Researcher: The target is tetratricopeptide repeat protein 32 from Ostreidae: MNLFIILGNRERSEKLALAFNNRGFLKYKAVDFDGAITDYTESLKLNTSSCITYYNRGTVLYRLSKFDDAIMDMKKALSLDPSFEPAQTGLRCAQQDRENKLKRGW

The starting nanobody, numbered sequentially along its chain, is: QVQLVESGGGLVRPGGSLRLSCAASGSTDSILFMGWYRQAPGKQRELVARIFSNGRTNYADSVKGRFTISRDNAKNAVYLQMNSLKPEDTAVYYCNARLFGFIGEQYWGQGTQVTVSS

Computed backbone of the complex, before any changes:
């Protein structure tokens, strides 16, 4: 198998993954949360190791109060980079707000 | 950094109305939504209403149909029109802004007292 062909395909996948992540962020800023999640999910199909994209999807899920799903994405981001402070904060916030929701019913 | 300044609280009789205002300054381009929380004595702070940068709104069930949140984009201000006030609405009302960046980034005003009393 030709190394240049393999590297070229990987570079295309990474560029397309970046494009999906960037479009997802624009949708998040526009309050199109479902569209943002869809684009982040497509990005992660093309690059399964993007700490930042897991964090981004977890953030949108948190804004939707989908705390279990947000926790899963924050944990995945931290498994890829344990020192990534935004995901440490996101995990803590999602866990706290999930507990608060259970206590209050809202 | 975002700074929030509330105004409009006060004393009102049951059935009356008040309008709260909150002006935002600083890095307001980063605001995802602004809203109002309230805290009554002995209770936890609860969401009352919020308005997103695209104009969508959410309301607590206890205030639906009585309270209306609105936004003046030119002034970076939000308003809470509170009609048909009940004694149960008595609380300190806090303006809140959430940023789209880091999850932990939010800002609070100092609060304004609303008292609904006979």
């Amino acid at each position: 198998m030709n190394l240049f062909i393999i590297l070229g395909n990987r570079e295309r996948s990474e560029k397309l993954a970046l494009a999906f992540n960037n479009r997802g962020f624009l949708k998040y800023k526009a309050v199109d949360f479902d569209g943002a999640i869809t684009d982040y999910t497509e990005s992660l199909k093309l690059n399964t190791s993007s700490c930042i994209t897991y964090y981004n999807r977890g953030t949108v899920l948190y804004r939707l109060s989908k705390f279990d799903d947000a926790i899963m994405d924050m944990k995945k981001a931290l498994s890829l980079d344990p020192s990534f402070e935004p995901a440490q904060t996101g995990l803590r916030c999602a866990q706290q707000d999930r507990e608060n929701k259970l206590k209050r019913g809202w | 950094q975002v700074q929030l300044v509330e105004s409009g609280g006060g004393l009102v009789r049951p059935g009356g109305s008040l309008r709260l205002s909150c002006a935002a300054s600083g890095s307001t381009d980063s605001i995802l939504f602004m809203g109002w929380y309230r805290q009554a004595p002995g209770k936890q702070r609860e969401l009352v209403a919020r308005i997103f940068s695209n104009g969508r709104t959410n309301y607590a069930d206890s205030v639906k149909g009585r309270f209306t949140i609105s936004r003046d984009n030119a002034k970076n201000a939000v308003y809470l029109q509170m009609n048909s006030l009940k004694p149960e609405d008595t609380a300190v009302y806090y303006c809140n802004a959430r940023l789209f960046g880091f999850i932990g980034e939010q800002y609070w005003g100092q609060g304004t007292q609303v008292t609904v009393s006979s």

Modeller: Every structure and outcome here is computed, and none is measured.

Researcher: What does the binder swap Leu32Phe do in CDR1?

Modeller: It is predicted to destabilize the complex. Leu32 rests against the target's Tyr28, Phe33 and Arg63, whereas the mutant cannot be placed reliably. A rigid ring may be too bulky there.

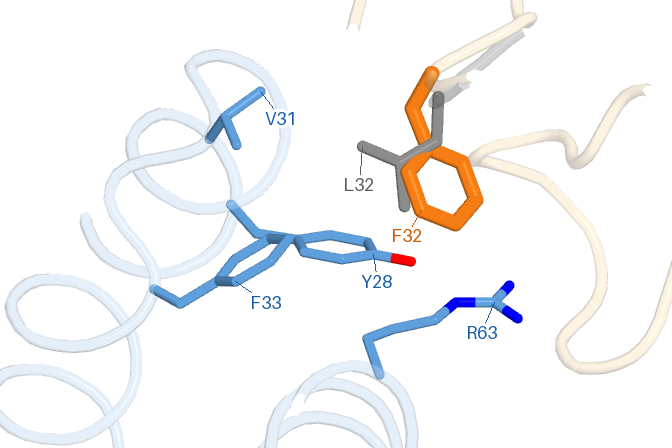
Leu32Phe is overlaid on the earlier pose, old side chain gray and new orange, with target Tyr28, Phe33 and Arg63 in blue. The close-ups each come from a single predicted structure, whose polar contacts are dashed; some don't hold up in repeat predictions, and the text doesn't count them.

Researcher: And Asn54Met, in CDR2?

Modeller: This swap is predicted to destabilize the complex. Asn54 lies against target Val31, and with methionine the binding mode is uncertain. A short polar side chain may fit better.

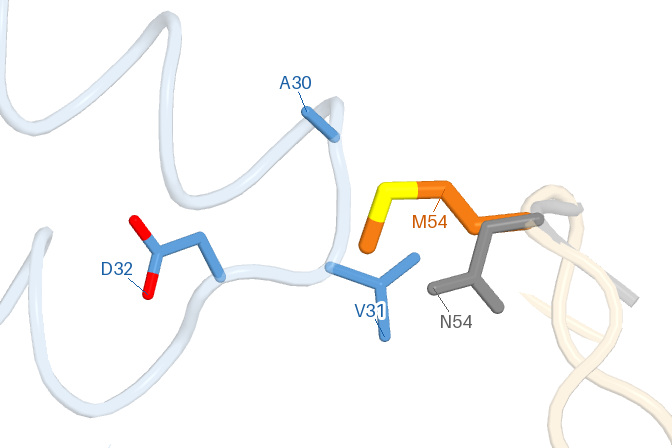
Asn54Met is overlaid on the earlier pose near target Ala30, Val31 and Asp32.

Researcher: What about Phe100Glu, in CDR3?

Modeller: Destabilization is predicted. Phe100 contacts target Phe25, Tyr28 and Lys29, and its backbone hydrogen-bonds to Tyr28. The mutant has no dependable pose, suggesting that a charge cannot replace the ring's packing, even near a lysine.

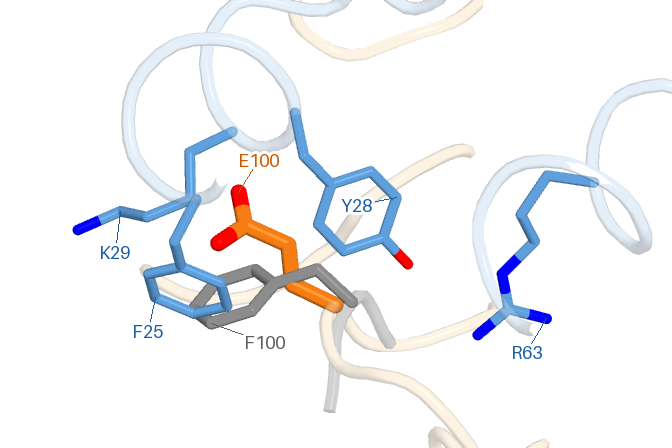
Phe100Glu is overlaid on the earlier pose beside target Phe25, Tyr28 and Lys29.

Researcher: How does Gly104His fare in the same loop?

Modeller: It is predicted to destabilize the complex. Gly104 only grazes target Thr89, and the mutant's placement is unclear. The loop may need glycine's small size or flexibility.

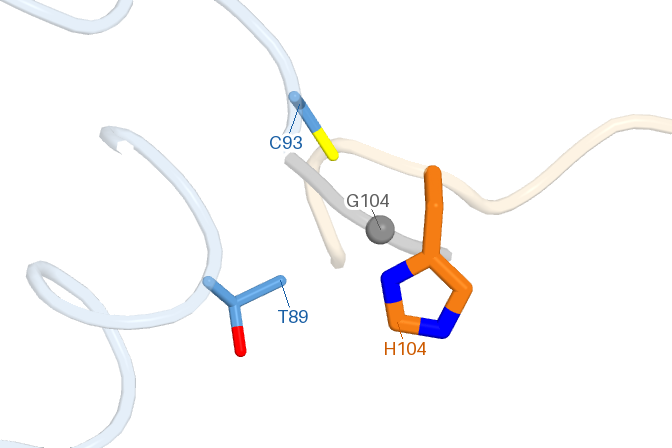
Gly104His is shown with target Thr89 and Cys93.

Researcher: And Ser53Asp, in CDR2?

Modeller: The prediction is a less stable complex. Ser53 hardly reaches target Val31, so its contacts do not explain why the mutant lacks a reliable pose.

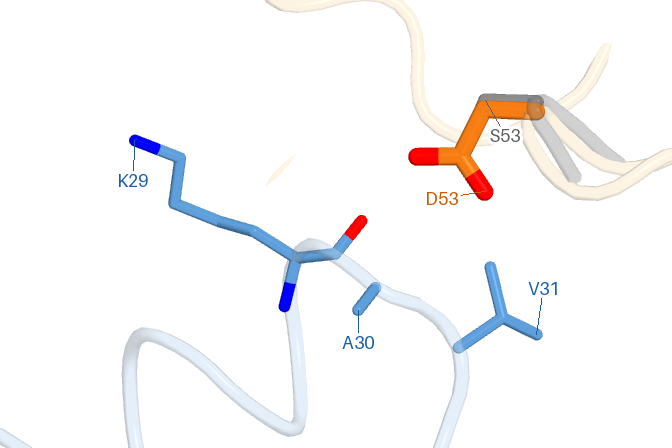
Ser53Asp is overlaid on the earlier pose near target Lys29, Ala30 and Val31.

Researcher: What happens with Ile103Ala, in CDR3?

Modeller: It is predicted to destabilize the complex, so the starting design remains the running best. Ile103 nestles among target Thr59, Tyr62, Gly90 and Cys93, all in helices. The mutant's position is uncertain, and alanine probably leaves that space underfilled.

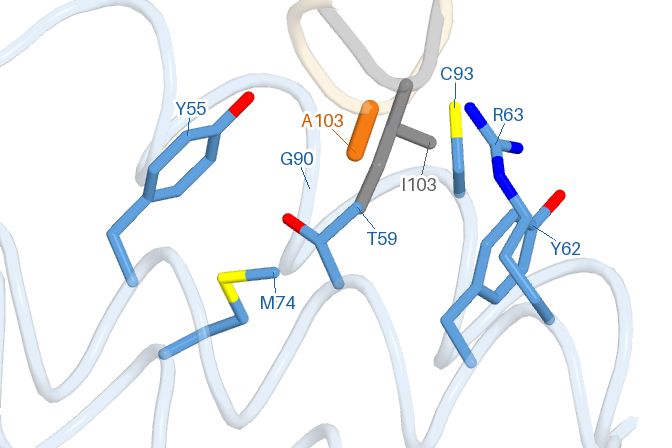
Ile103Ala is shown among target Thr59, Tyr62, Gly90 and Cys93.

Researcher: What about Phe100Tyr?

Modeller: It is predicted to stabilize the complex and becomes the running best. Tyrosine keeps the packing on target Tyr28 and Lys29 and the backbone bond to Tyr28, though Phe25 drops out in this model. Binder Asn54 gains a hydrogen bond to the target's Val31 backbone, so the benefit may come from a small shift with the ring preserved.

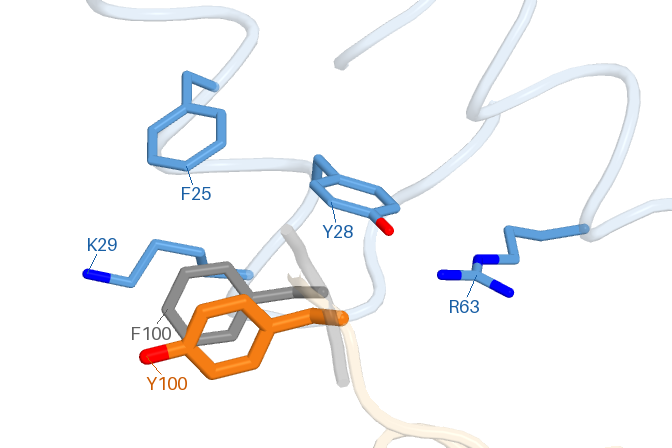
Phe100Tyr is shown with target Phe25, Tyr28 and Lys29.

Researcher: And Arg50Val, in CDR2?

Modeller: That is predicted to destabilize the complex greatly, and arginine stays. Arg50 hydrogen-bonds to target Ser65 and the backbone of target Arg63. Valine's side chain can make neither bond, which may be why no convincing pose emerges.

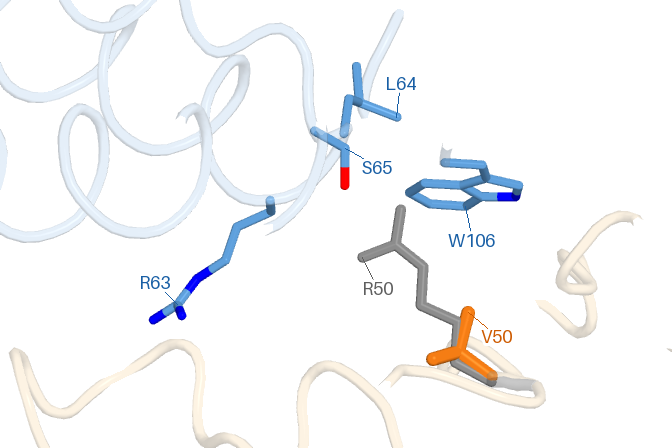
Arg50Val is overlaid on the earlier pose beside target Arg63, Ser65 and Trp106.

Researcher: What does Arg98Glu do in CDR3?

Modeller: It is predicted to stabilize the complex and is carried forward. Arg98 hydrogen-bonds to target Tyr62 but sits near the likewise positive target Arg63. Glutamate packs against that arginine and forms a salt bridge, plausibly turning repulsion into attraction.

Binder Phe102 also gains packing on target Tyr55 and Pro86, and the binder's Ile103 backbone bonds to Tyr55. In exchange, binder Leu32 leaves target Phe33, and binder Arg50 and Asn54 lose their bonds to target Ser65 and Val31, respectively.

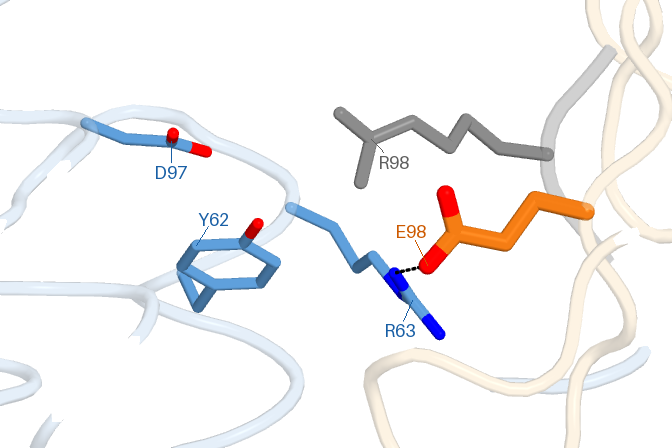
Arg98Glu is shown with target Tyr62, Arg63 and Asp97.

Researcher: How about Tyr59Ile, in CDR2?

Modeller: A large stabilization is predicted, making this mutant the running best. Tyr59 merely brushes the target's terminal Trp106, whereas Ile59 hydrogen-bonds to it through its own backbone. Isoleucine presumably helps indirectly, by positioning the main chain.

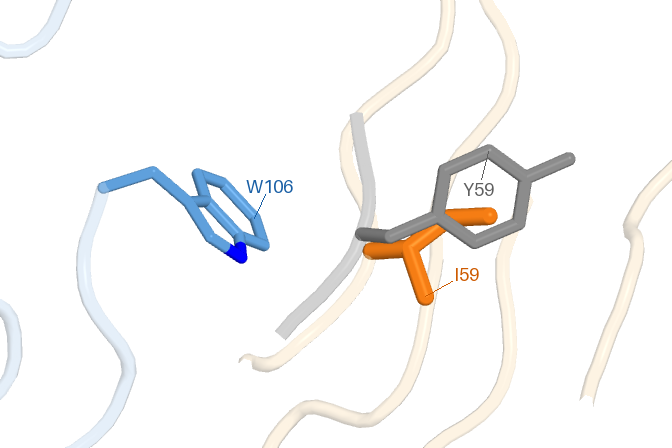
Tyr59Ile is shown beside target Trp106.

Researcher: What do Glu98Gln and Tyr100Trp do together?

Modeller: They are predicted to destabilize the complex greatly, and neither is kept. Neutral Gln98 loses the salt bridge and scarcely meets target Arg63, while Trp100 retains tyrosine's contacts with target Phe25, Tyr28 and Lys29. Binder Phe102 and Ile103 lose their links to target Tyr55. The missing charge is a plausible cause, but neither swap is isolated.

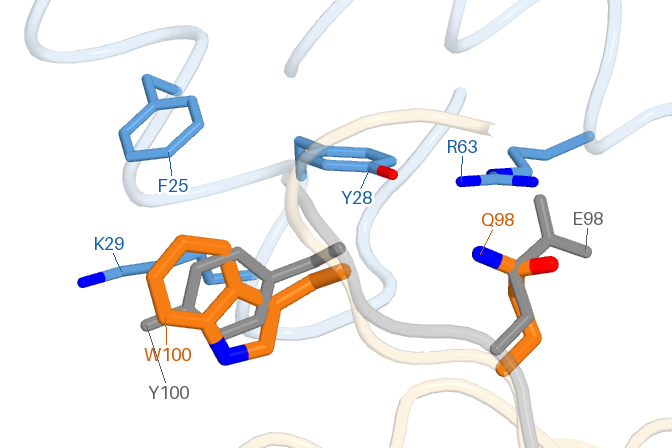
Tyr100Trp and Glu98Gln are shown with target Phe25, Tyr28, Lys29 and Arg63.

Researcher: And Ser53Val, Asn96Met and Phe102Met?

Modeller: This mutant is predicted to stabilize the complex, and all three swaps join the running best. Position 53 still only skims target Lys29 and Val31, and position 96 has no lasting target contact either way. Met102 keeps target Pro86 but loses Tyr55, as does the binder's Ile103 backbone. These contacts do not explain the gain.

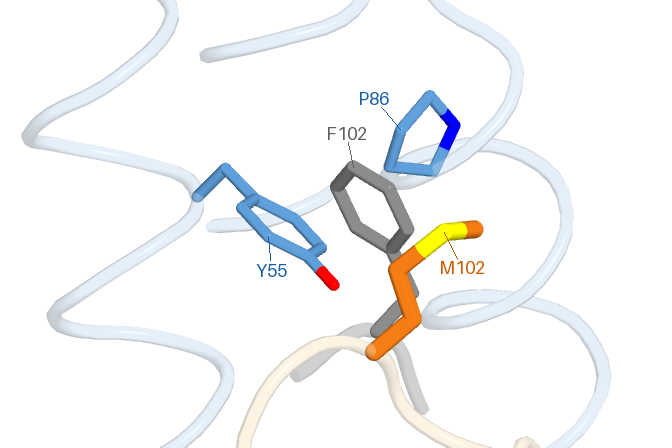
Phe102Met is shown with target Tyr55 and Pro86.

Researcher: What about Ile59Tyr, Tyr100Met and Ile103Asp?

Modeller: Severe destabilization is predicted, so the running best stands. No trustworthy pose remains. The swaps undo the isoleucine that bonds to target Trp106, remove the ring beside target Phe25, Tyr28 and Lys29, and put a charge where Ile103 meets target Thr59, Tyr62 and Cys93. Any of these could contribute.

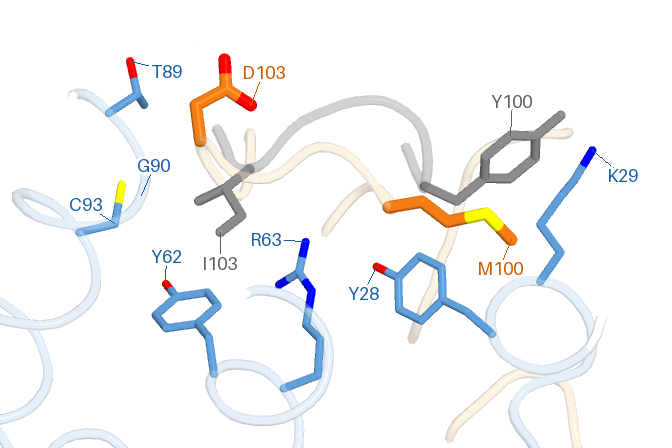
Tyr100Met and Ile103Asp are shown with target Tyr28, Lys29, Tyr62 and Cys93.

Researcher: How do Phe52Tyr and Met102Tyr fare?

Modeller: The pair is predicted to stabilize the complex and is kept. Tyr52 covers target Val31 and Phe33, as phenylalanine does. Tyr102 adds target Tyr55 to its Pro86 contact, and binder Ile103 regains its backbone bond to Tyr55. Meanwhile binder Tyr100 loses its packing and bond with target Tyr28, and binder Glu98 retains only its salt bridge to target Arg63. Recovering Tyr55 may outweigh those losses, though neither swap can be credited alone.

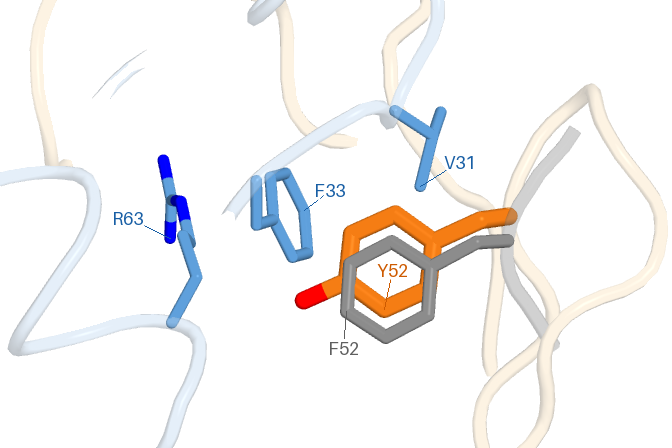
Phe52Tyr is shown with target Val31, Phe33 and Arg63.

Researcher: And Arg56Tyr, Glu98Thr and Tyr100Leu?

Modeller: They are predicted to destabilize the complex sharply and are dropped. In the running best, Arg56 leans on target Phe33, Glu98 pairs with target Arg63, and Tyr100 meets target Phe25 and Lys29. The mutant cannot be positioned with confidence, perhaps because both charge pairing and packing suffer.

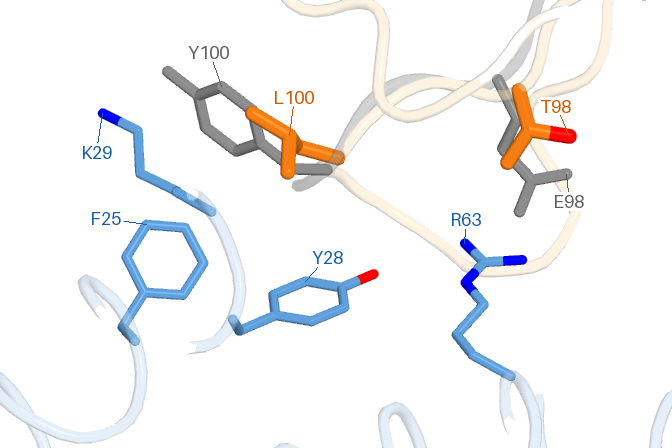
Tyr100Leu and Glu98Thr are shown with target Phe25, Lys29 and Arg63.

Researcher: What about the binder swaps Leu32Met, Phe33Lys and Ile103Val?

Modeller: A much less stable complex is predicted, and none is kept. Leu32 contacts target Tyr28 and Arg63, binder Phe33 grazes that arginine, and Ile103 sits against target Thr59, Tyr62 and Cys93. The mutant's pose is unresolved. Lysine might repel Arg63 and valine might leave a gap, but the effects cannot be separated.

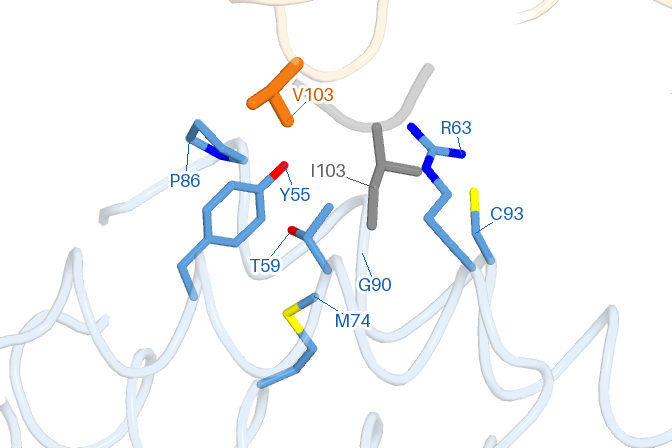
Ile103Val is overlaid on the earlier pose among target Tyr55, Thr59 and Cys93.

Researcher: Which design is best overall?

Modeller: The one carrying Phe52Tyr, Ser53Val, Tyr59Ile, Asn96Met, Arg98Glu, Phe100Tyr and Phe102Tyr. Its interface is confidently modelled, and its complex is predicted to be far more stable than the starting one: QVQLVESGGGLVRPGGSLRLSCAASGSTDSILFMGWYRQAPGKQRELVARIYVNGRTNIADSVKGRFTISRDNAKNAVYLQMNSLKPEDTAVYYCMAELYGYIGEQYWGQGTQVTVSS

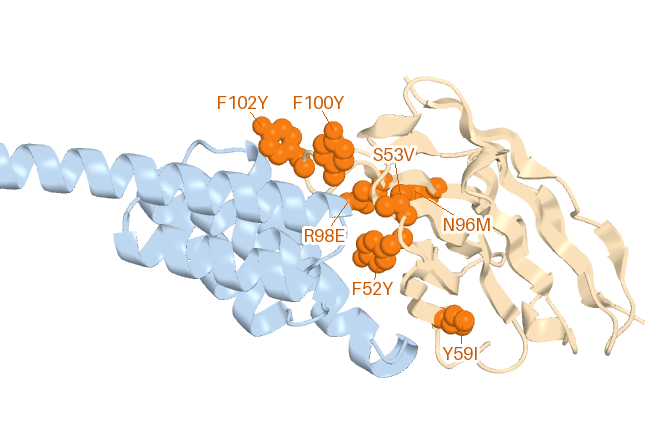
The final complex has the target in pale blue, the binder in pale orange and the changed side chains as orange spheres.

Researcher: What does this target want from a binder?

Modeller: In CDR3, the predictions favor glutamate at 98 facing target Arg63, tyrosine at 100 against target Phe25 and Lys29, and isoleucine at 103 among target Thr59, Tyr62 and Cys93. An aromatic residue at 102 can span target Tyr55 and Pro86.

Elsewhere they favor Leu32 against target Tyr28 and Arg63, Arg50 bonding to that arginine's backbone, and a ring at 52 with Asn54 and Arg56 around target Val31 and Phe33. Binder Ile59 and Asn58, with framework Leu47 and Asp61, hold the target's end at Arg104 and Trp106.

They disfavor acidic residues at binder positions 53 and 100, a positive charge at 98, extra bulk at 32, 54 or 104, and shorter side chains at 50 or 103, although few substitutions support each of these trends.